Tuning a nanobody against cobalt chelatase

The target is cobalt chelatase from Tissierellia, possibly a single domain of it: MKGITVCFFGTTHMDTYNACIKPIFDYVKNEYGKEYEVEMAFTSRIIKKRLKDRGVMDVKNEKEALDHFKSLGIDEPIVFSTHLLEGLEYEKILSLKEFYPGLRVSKPLFADKDAINEFTKKAIFPEDECTVWMGHGTSHKVDDVYDYCDECFKKNGGENVFVATVEGRRSLETILPELEKFKDKKITLRPMMLVSGDHAKNDMAGDEPDSWKSILTQKGFKVEAVLKGLGEFDFAREMFYDRLKEVL

The starting nanobody, numbered sequentially like the target: QVQLQESGGGLVQAGGSLRLSCAASGTLSKFDEMGWYRQAPGKEREFVAAIRRSGSTIYADSVKGRFTISRDNAKNTVYLQMNSLKPEDTAVYYCAVDYINYWTDTLKEYWGQGTQVTVSS

Predicted starting complex, target first:
């Protein structure tokens, strides 16, 4: 018997849950639920505890979901990872293979250059605006993926598309000289994250002086922030589903 | 580093009102959530109310409609207006602020020392 744990970091924002997490889980359950036991898991202990304490949801973490599969006699467990990068959080999921024999784990969305190239071909927006993707960024070496994303956008005709990060090396300041070429166009800020969480709402779209919207507006740009995570785009969902198919 | 100081607790008759204040030593606008928790003797600490950085509010079912959370960023203060108090609201009330690094799944939180609220019947 086979099982799929659909793993998300999680969110306390129920509008985000309904727009991104639930549709992805429902697709997997509807598509594979006849052959596979399909369960949802949140990997964030903090998010999970907060939801339970507030009476909103009681969702399993990844270990609890895999232990439940053991109790059902499932010997071919799969983790469908919804991470973007092969970073520290993904590595923690991979480490579970030591404790769950036969465990297979899907790769993150941007695990290879072919996937990044596909993403940047599909995530093209109108030429009469300039898109700035806000990634989280990290001190982990995989931060280089954001540089490659930006490069691929340009190679694929997205001269009006930029990538920068909140905490990585490719900062908003790094791209400002290039953005000046688009001063006469609307800047559209978008989260390069599965869900549109607190970083998108505060660091990208917030009213405080240090938000990206505020910084760019103060520099004379016309700015709009779009609170739509990657998990809300049909093309991005299809790419995540392809990652699952690789381990079925 | 943030230090939190609650005030406004005390003894009140059932049906009465109290306003709790939580003064922060640092800027409140940098936290993802600011809120109140309470612990009655012999019970686990429970969530009461929170206000997000965006201004949206969250309430436990037991206090919804009776309690109102608010904040004053200029004074770095979070408030809890408690109306229609019941004996079961008797507890030590703690102020807390936090933020989550979603990338590393780490929580940075700061707690006050607590203020006693006693509701007599």

All structures here are computed, and every verdict on binding is a prediction drawn from a modeled interface, not a measurement.

1. The first mutant has tryptophan in place of Glu33, which forms salt bridges with the target's Arg50 and Arg54, and glutamine in place of Ala50, which grazes Arg54. The pair is predicted to be severely damaging. No reliable pose emerges; losing the charge pairing is a plausible cause, though either mutation could contribute.

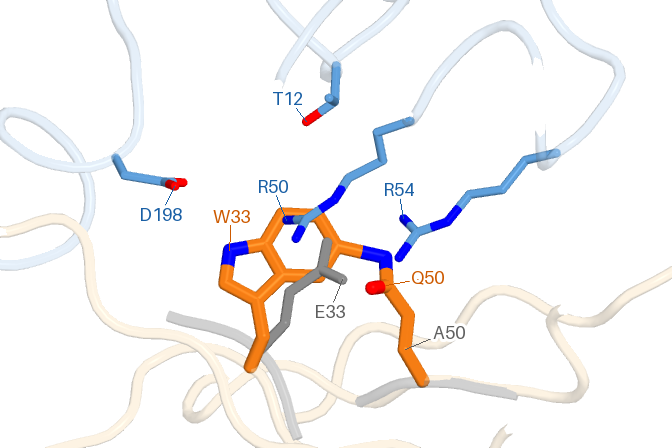
Trp33 and Gln50 overlaid on the earlier pose near target Arg50 and Arg54, with old side chains gray, new ones orange and target residues blue. These views use one predicted model apiece and draw its polar contacts as dashes; the text follows the consensus of the predictions, so the two can differ.

2. Glutamate goes in place of Tyr102, which lies against the target's Phe9, Ile47 and Asp198 and hydrogen-bonds to the last. Serine goes in place of Thr104, which skims target Glu89 and Lys92. This mutant ranks better and becomes the working design. Glu102 keeps Phe9 and bonds to Asp198's backbone, despite their like charges, while Ser104 stays peripheral. New hydrogen bonds from binder Tyr37 and Tyr99 may help.

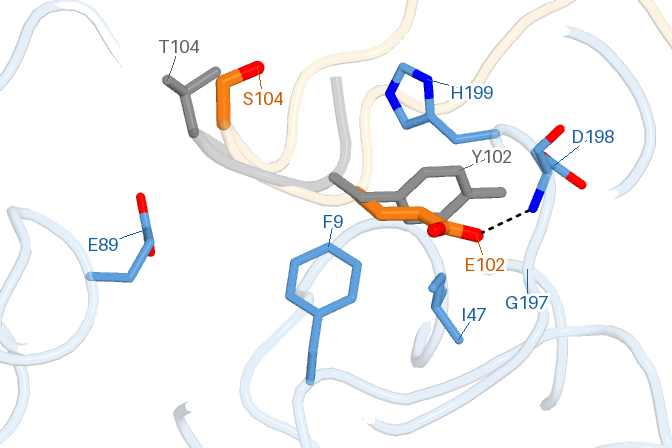
Glu102 and Ser104 with target Phe9, Glu89 and Asp198.

3. Next comes asparagine in place of Ser29, which touches the target's Glu208 and hydrogen-bonds to Asp210. Predicted binding weakens sharply. Asn29 finds no lasting partner and binder Ile100 loses target Ile46, which new salt bridges elsewhere apparently cannot offset.

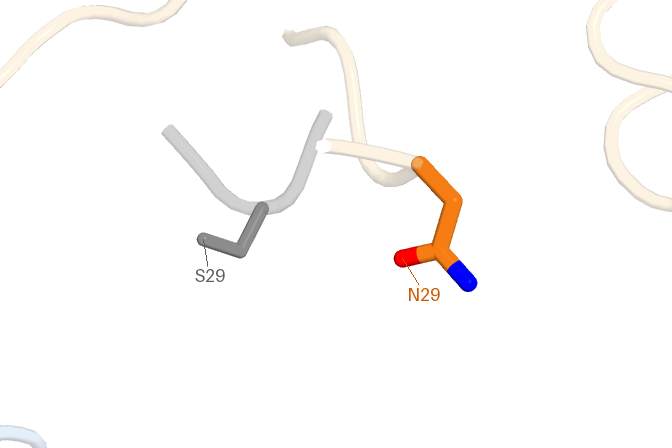
Asn29, with the old binder overlaid on the new pose and no target residue close enough to draw.

4. This mutant carries arginine in place of Glu102, the contact for target Phe9 and the Asp198 backbone, and threonine in place of Asp105, which touches target Phe9 and hydrogen-bonds to Ser44 and the Arg45 backbone. It ranks far worse. Without a dependable pose, the cost of reversing one charge cannot be separated from that of removing the other.

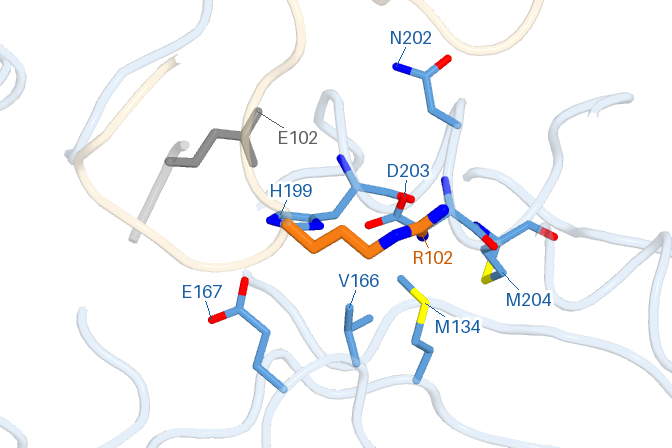
Arg102 overlaid on the earlier pose near target Glu167, His199 and Asp203.

5. Phenylalanine goes in place of Trp103, which rests on the target's His136, Met193 and His199, and glycine in place of Asp105, the partner of target Ser44 and Arg45. A much weaker binder is expected, and the pose is uncertain. Glycine offers no side-chain hydrogen bonds and may loosen CDR3, but the smaller ring could also matter.

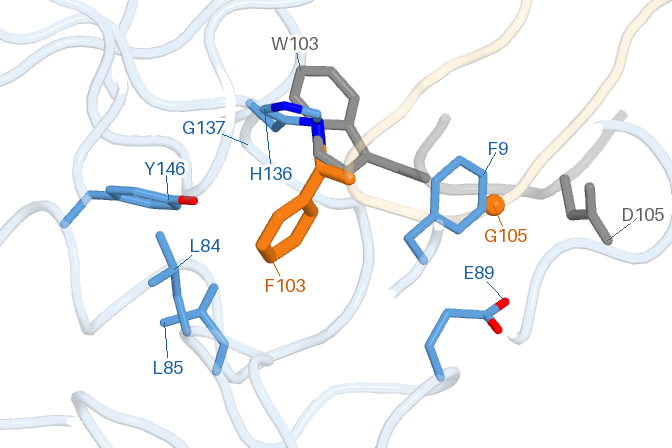
Phe103 and Gly105 with target Phe9, Leu84 and His136.

6. Here the sole mutation is glutamate in place of Leu107, which leans on the target's Ile46. It is predicted to boost binding greatly and joins the working design. The pose shifts, and Glu107 hydrogen-bonds to target Ser44 and the backbone of Arg45 and Ile46. Those residues begin a helix, where exposed backbone NH groups welcome a carboxylate, so helix capping likely explains the gain.

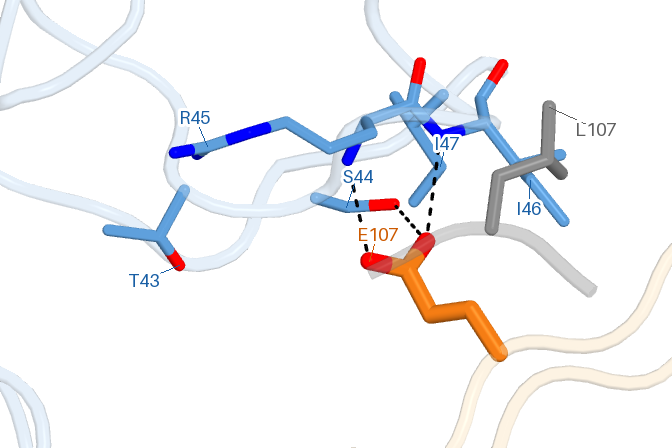
Glu107 by target Ser44, Arg45 and Ile46, with the old binder overlaid on the new pose.

7. Phenylalanine in place of Trp103 returns alone, at the contact with target His136, Met193 and His199. It is predicted to be tolerated, with no clear gain, so tryptophan stays. The smaller ring keeps His136 and Met193, which seems sufficient. This casts suspicion on Gly105 in mutant 5, although the pose has since moved.

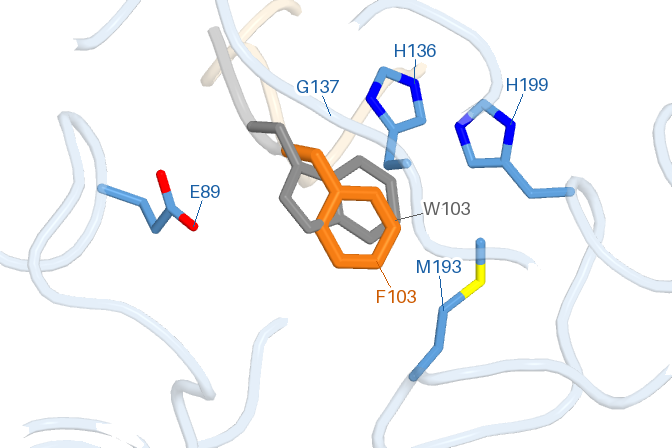
Phe103 beside target His136, Met193 and His199.

8. Tryptophan goes in place of both Ile100, which sits against the target's Phe9, Ile46 and Ile47, and Lys108, which only brushes Ile46. The pair is predicted to strengthen binding and is carried forward. Trp100 keeps that hydrophobic patch, reaches target Thr12 and hydrogen-bonds to Asp198, making it a likelier contributor than the marginal Trp108. Binder Glu33 trades Arg50 for Thr12.

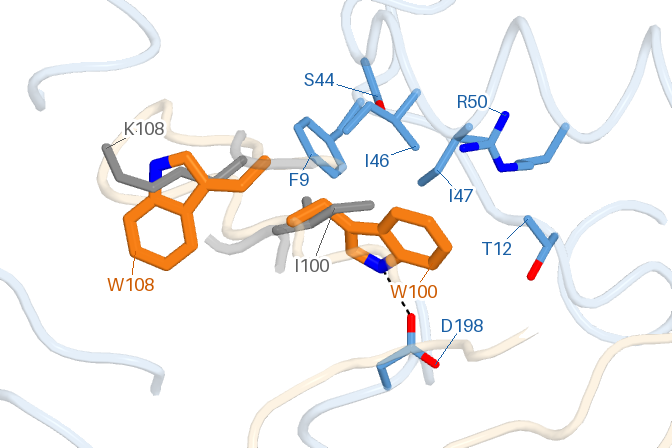
Trp100 and Trp108 with target Phe9, Ile46, Ile47 and Asp198.

9. This mutant puts aspartate in place of Glu33, now paired with the target's Thr12 and Arg54, and leucine in place of Trp100, which spans the hydrophobic patch, Thr12 and Asp198. Predicted binding is greatly diminished. Asp33 keeps Arg54 but lies near negatively charged Asp198, and Leu100 keeps only the hydrophobic contacts. Both lose Thr12, suggesting that reach matters.

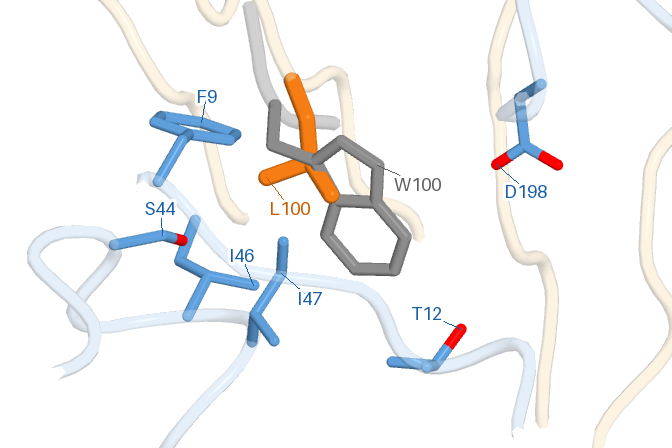
Leu100 among target Phe9, Thr12, Ile46 and Asp198.

10. Leucine goes in place of Glu33, the partner of target Thr12 and Arg54, and glycine in place of Arg53, which touches target Asn202 and forms salt bridges with Asp203 and Glu208. The result ranks far worse, with no trustworthy pose. Both mutations remove charge pairing, so either could be responsible.

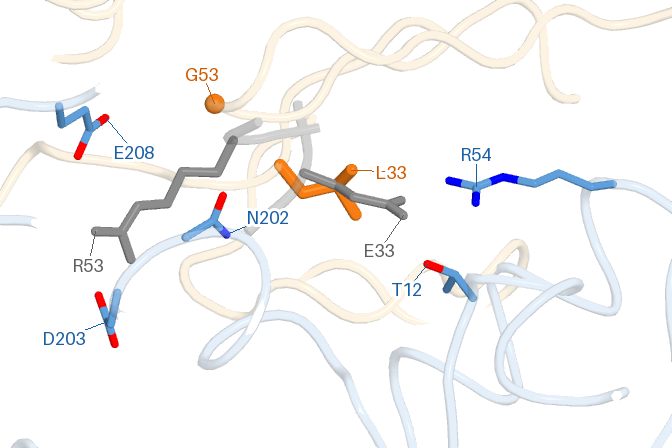
Leu33 and Gly53 overlaid on the earlier pose near target Thr12, Arg54, Asp203 and Glu208.

11. Now glutamine stands in place of Asp98, which touches the target's Ile46 and pairs with Arg50. The mutation is predicted to be highly damaging. Gln98 retains Ile46, but a neutral amide cannot form the salt bridge, and binder Glu33 also slips off Thr12. The charge appears important.

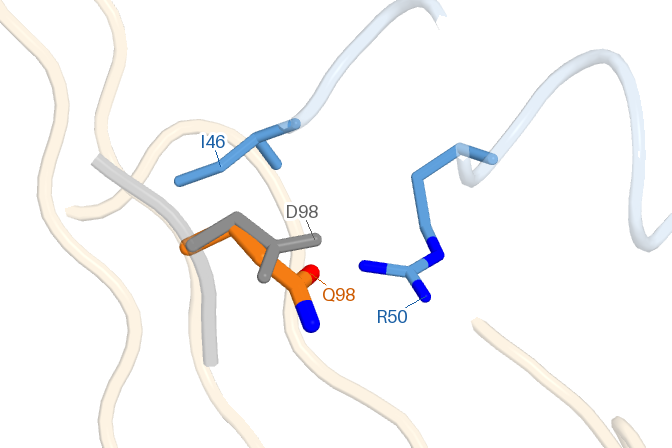
Gln98 beside target Ile46 and Arg50.

12. The mutations are proline in place of Glu33, which holds target Thr12 and Arg54, and leucine in place of Ile58, which rests on that same arginine. This is expected to be a far weaker binder, and no convincing pose appears. Proline removes the charge and may distort the backbone; leucine's share is unknown.

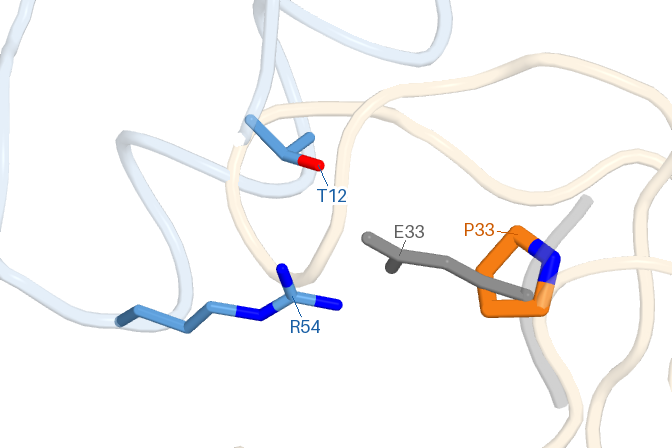
Pro33 overlaid on the earlier pose near target Thr12 and Arg54.

13. Aspartate in place of Glu33 is tried alone, shortening the side chain that meets target Thr12 and Arg54. It ranks worse. The salt bridge survives but the Thr12 contacts vanish, so length seems to count alongside charge. The steeper drop in mutant 9 suggests that Leu100 carried its own cost.

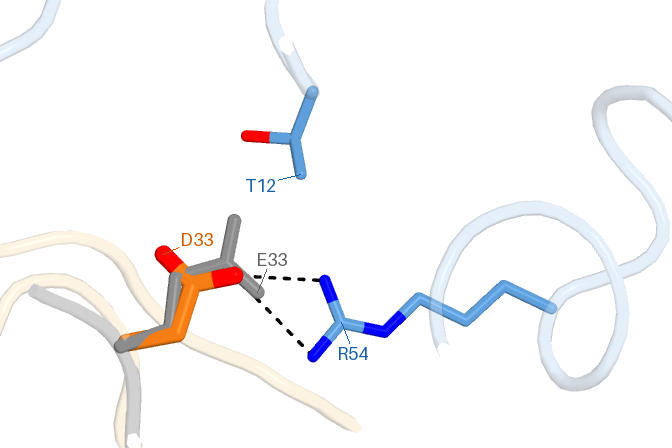
Asp33 with target Thr12 and Arg54.

14. Alanine goes in place of Ser54, whose backbone hydrogen-bonds to the target's Asn202, and lysine in place of Asp105, now in a salt bridge with target Lys92. Predicted binding is essentially unchanged, and the working design stands. Ala54 barely reaches Asn202, while Lys105 lies along target Leu88, Glu89 and Lys92. That packing may compensate for the lost bonds.

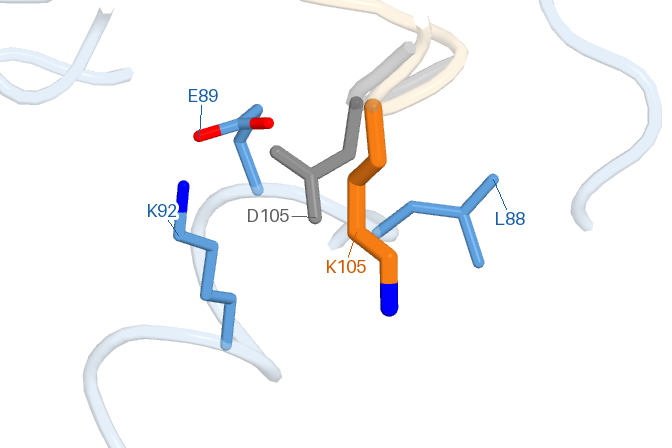
Lys105 against target Leu88, Glu89 and Lys92.

15. This mutant has tyrosine in place of Asp32, which sits near the like charge of target Asp198, and proline in place of Ser54, the backbone partner of target Asn202. It is predicted to weaken binding substantially. Tyr32 packs against Asp198 and bonds to target His199, but Pro54 loses the Asn202 bond and neighboring Arg53 loses target Asp203. Since alanine was tolerated at 54, proline's rigidity is a suspect, though tyrosine is not cleared.

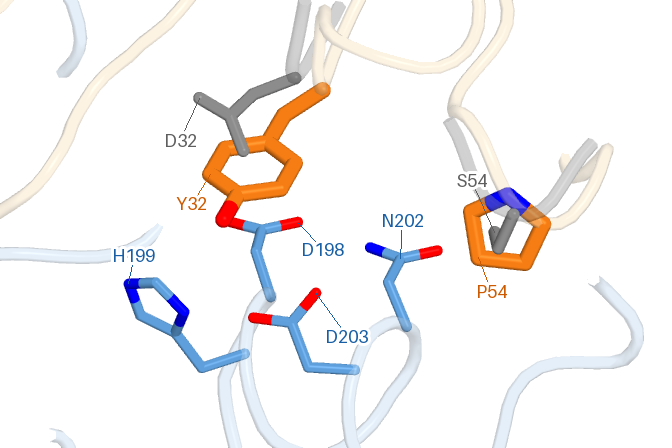
Tyr32 and Pro54 with target Asp198, His199, Asn202 and Asp203.

The best design overall is mutant 8, which carries Trp100, Glu102, Ser104, Glu107 and Trp108. It ranks far better than the start and has a confidently modeled interface: QVQLQESGGGLVQAGGSLRLSCAASGTLSKFDEMGWYRQAPGKEREFVAAIRRSGSTIYADSVKGRFTISRDNAKNTVYLQMNSLKPEDTAVYYCAVDYWNEWSDTEWEYWGQGTQVTVSS

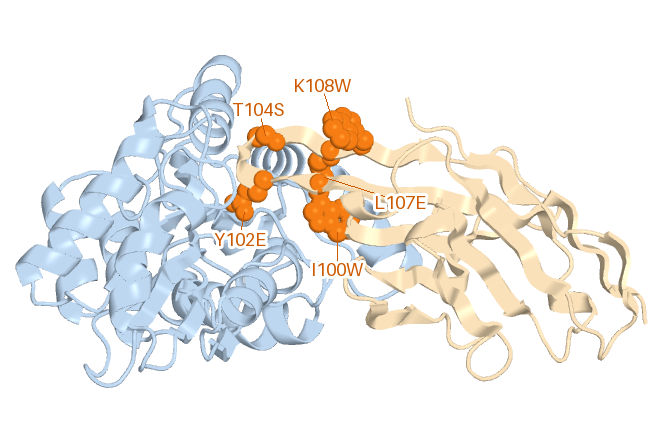
The final complex, with the target pale blue, the binder pale orange and mutated side chains as orange spheres.

For this target, the predictions favor acidic binder residues around the helix that starts near Arg45: Glu107 to cap it, Asp98 to pair with Arg50, and Glu33 to reach both Arg54 and Thr12. They also favor a large aromatic at binder position 100, covering target Phe9, Ile46 and Ile47 while bonding to Asp198. Either tryptophan or phenylalanine at 103 suits target His136 and Met193, and binder Arg53 complements the acidic Asp203 and Glu208.

The predictions argue against shortening Glu33, neutralizing Asp98 and, at least in the earlier pose, asparagine at 29. Uncharged residues at 33, glycine at 53 or 105, arginine at 102 and proline at 54 also look risky, though each was tried only alongside another mutation.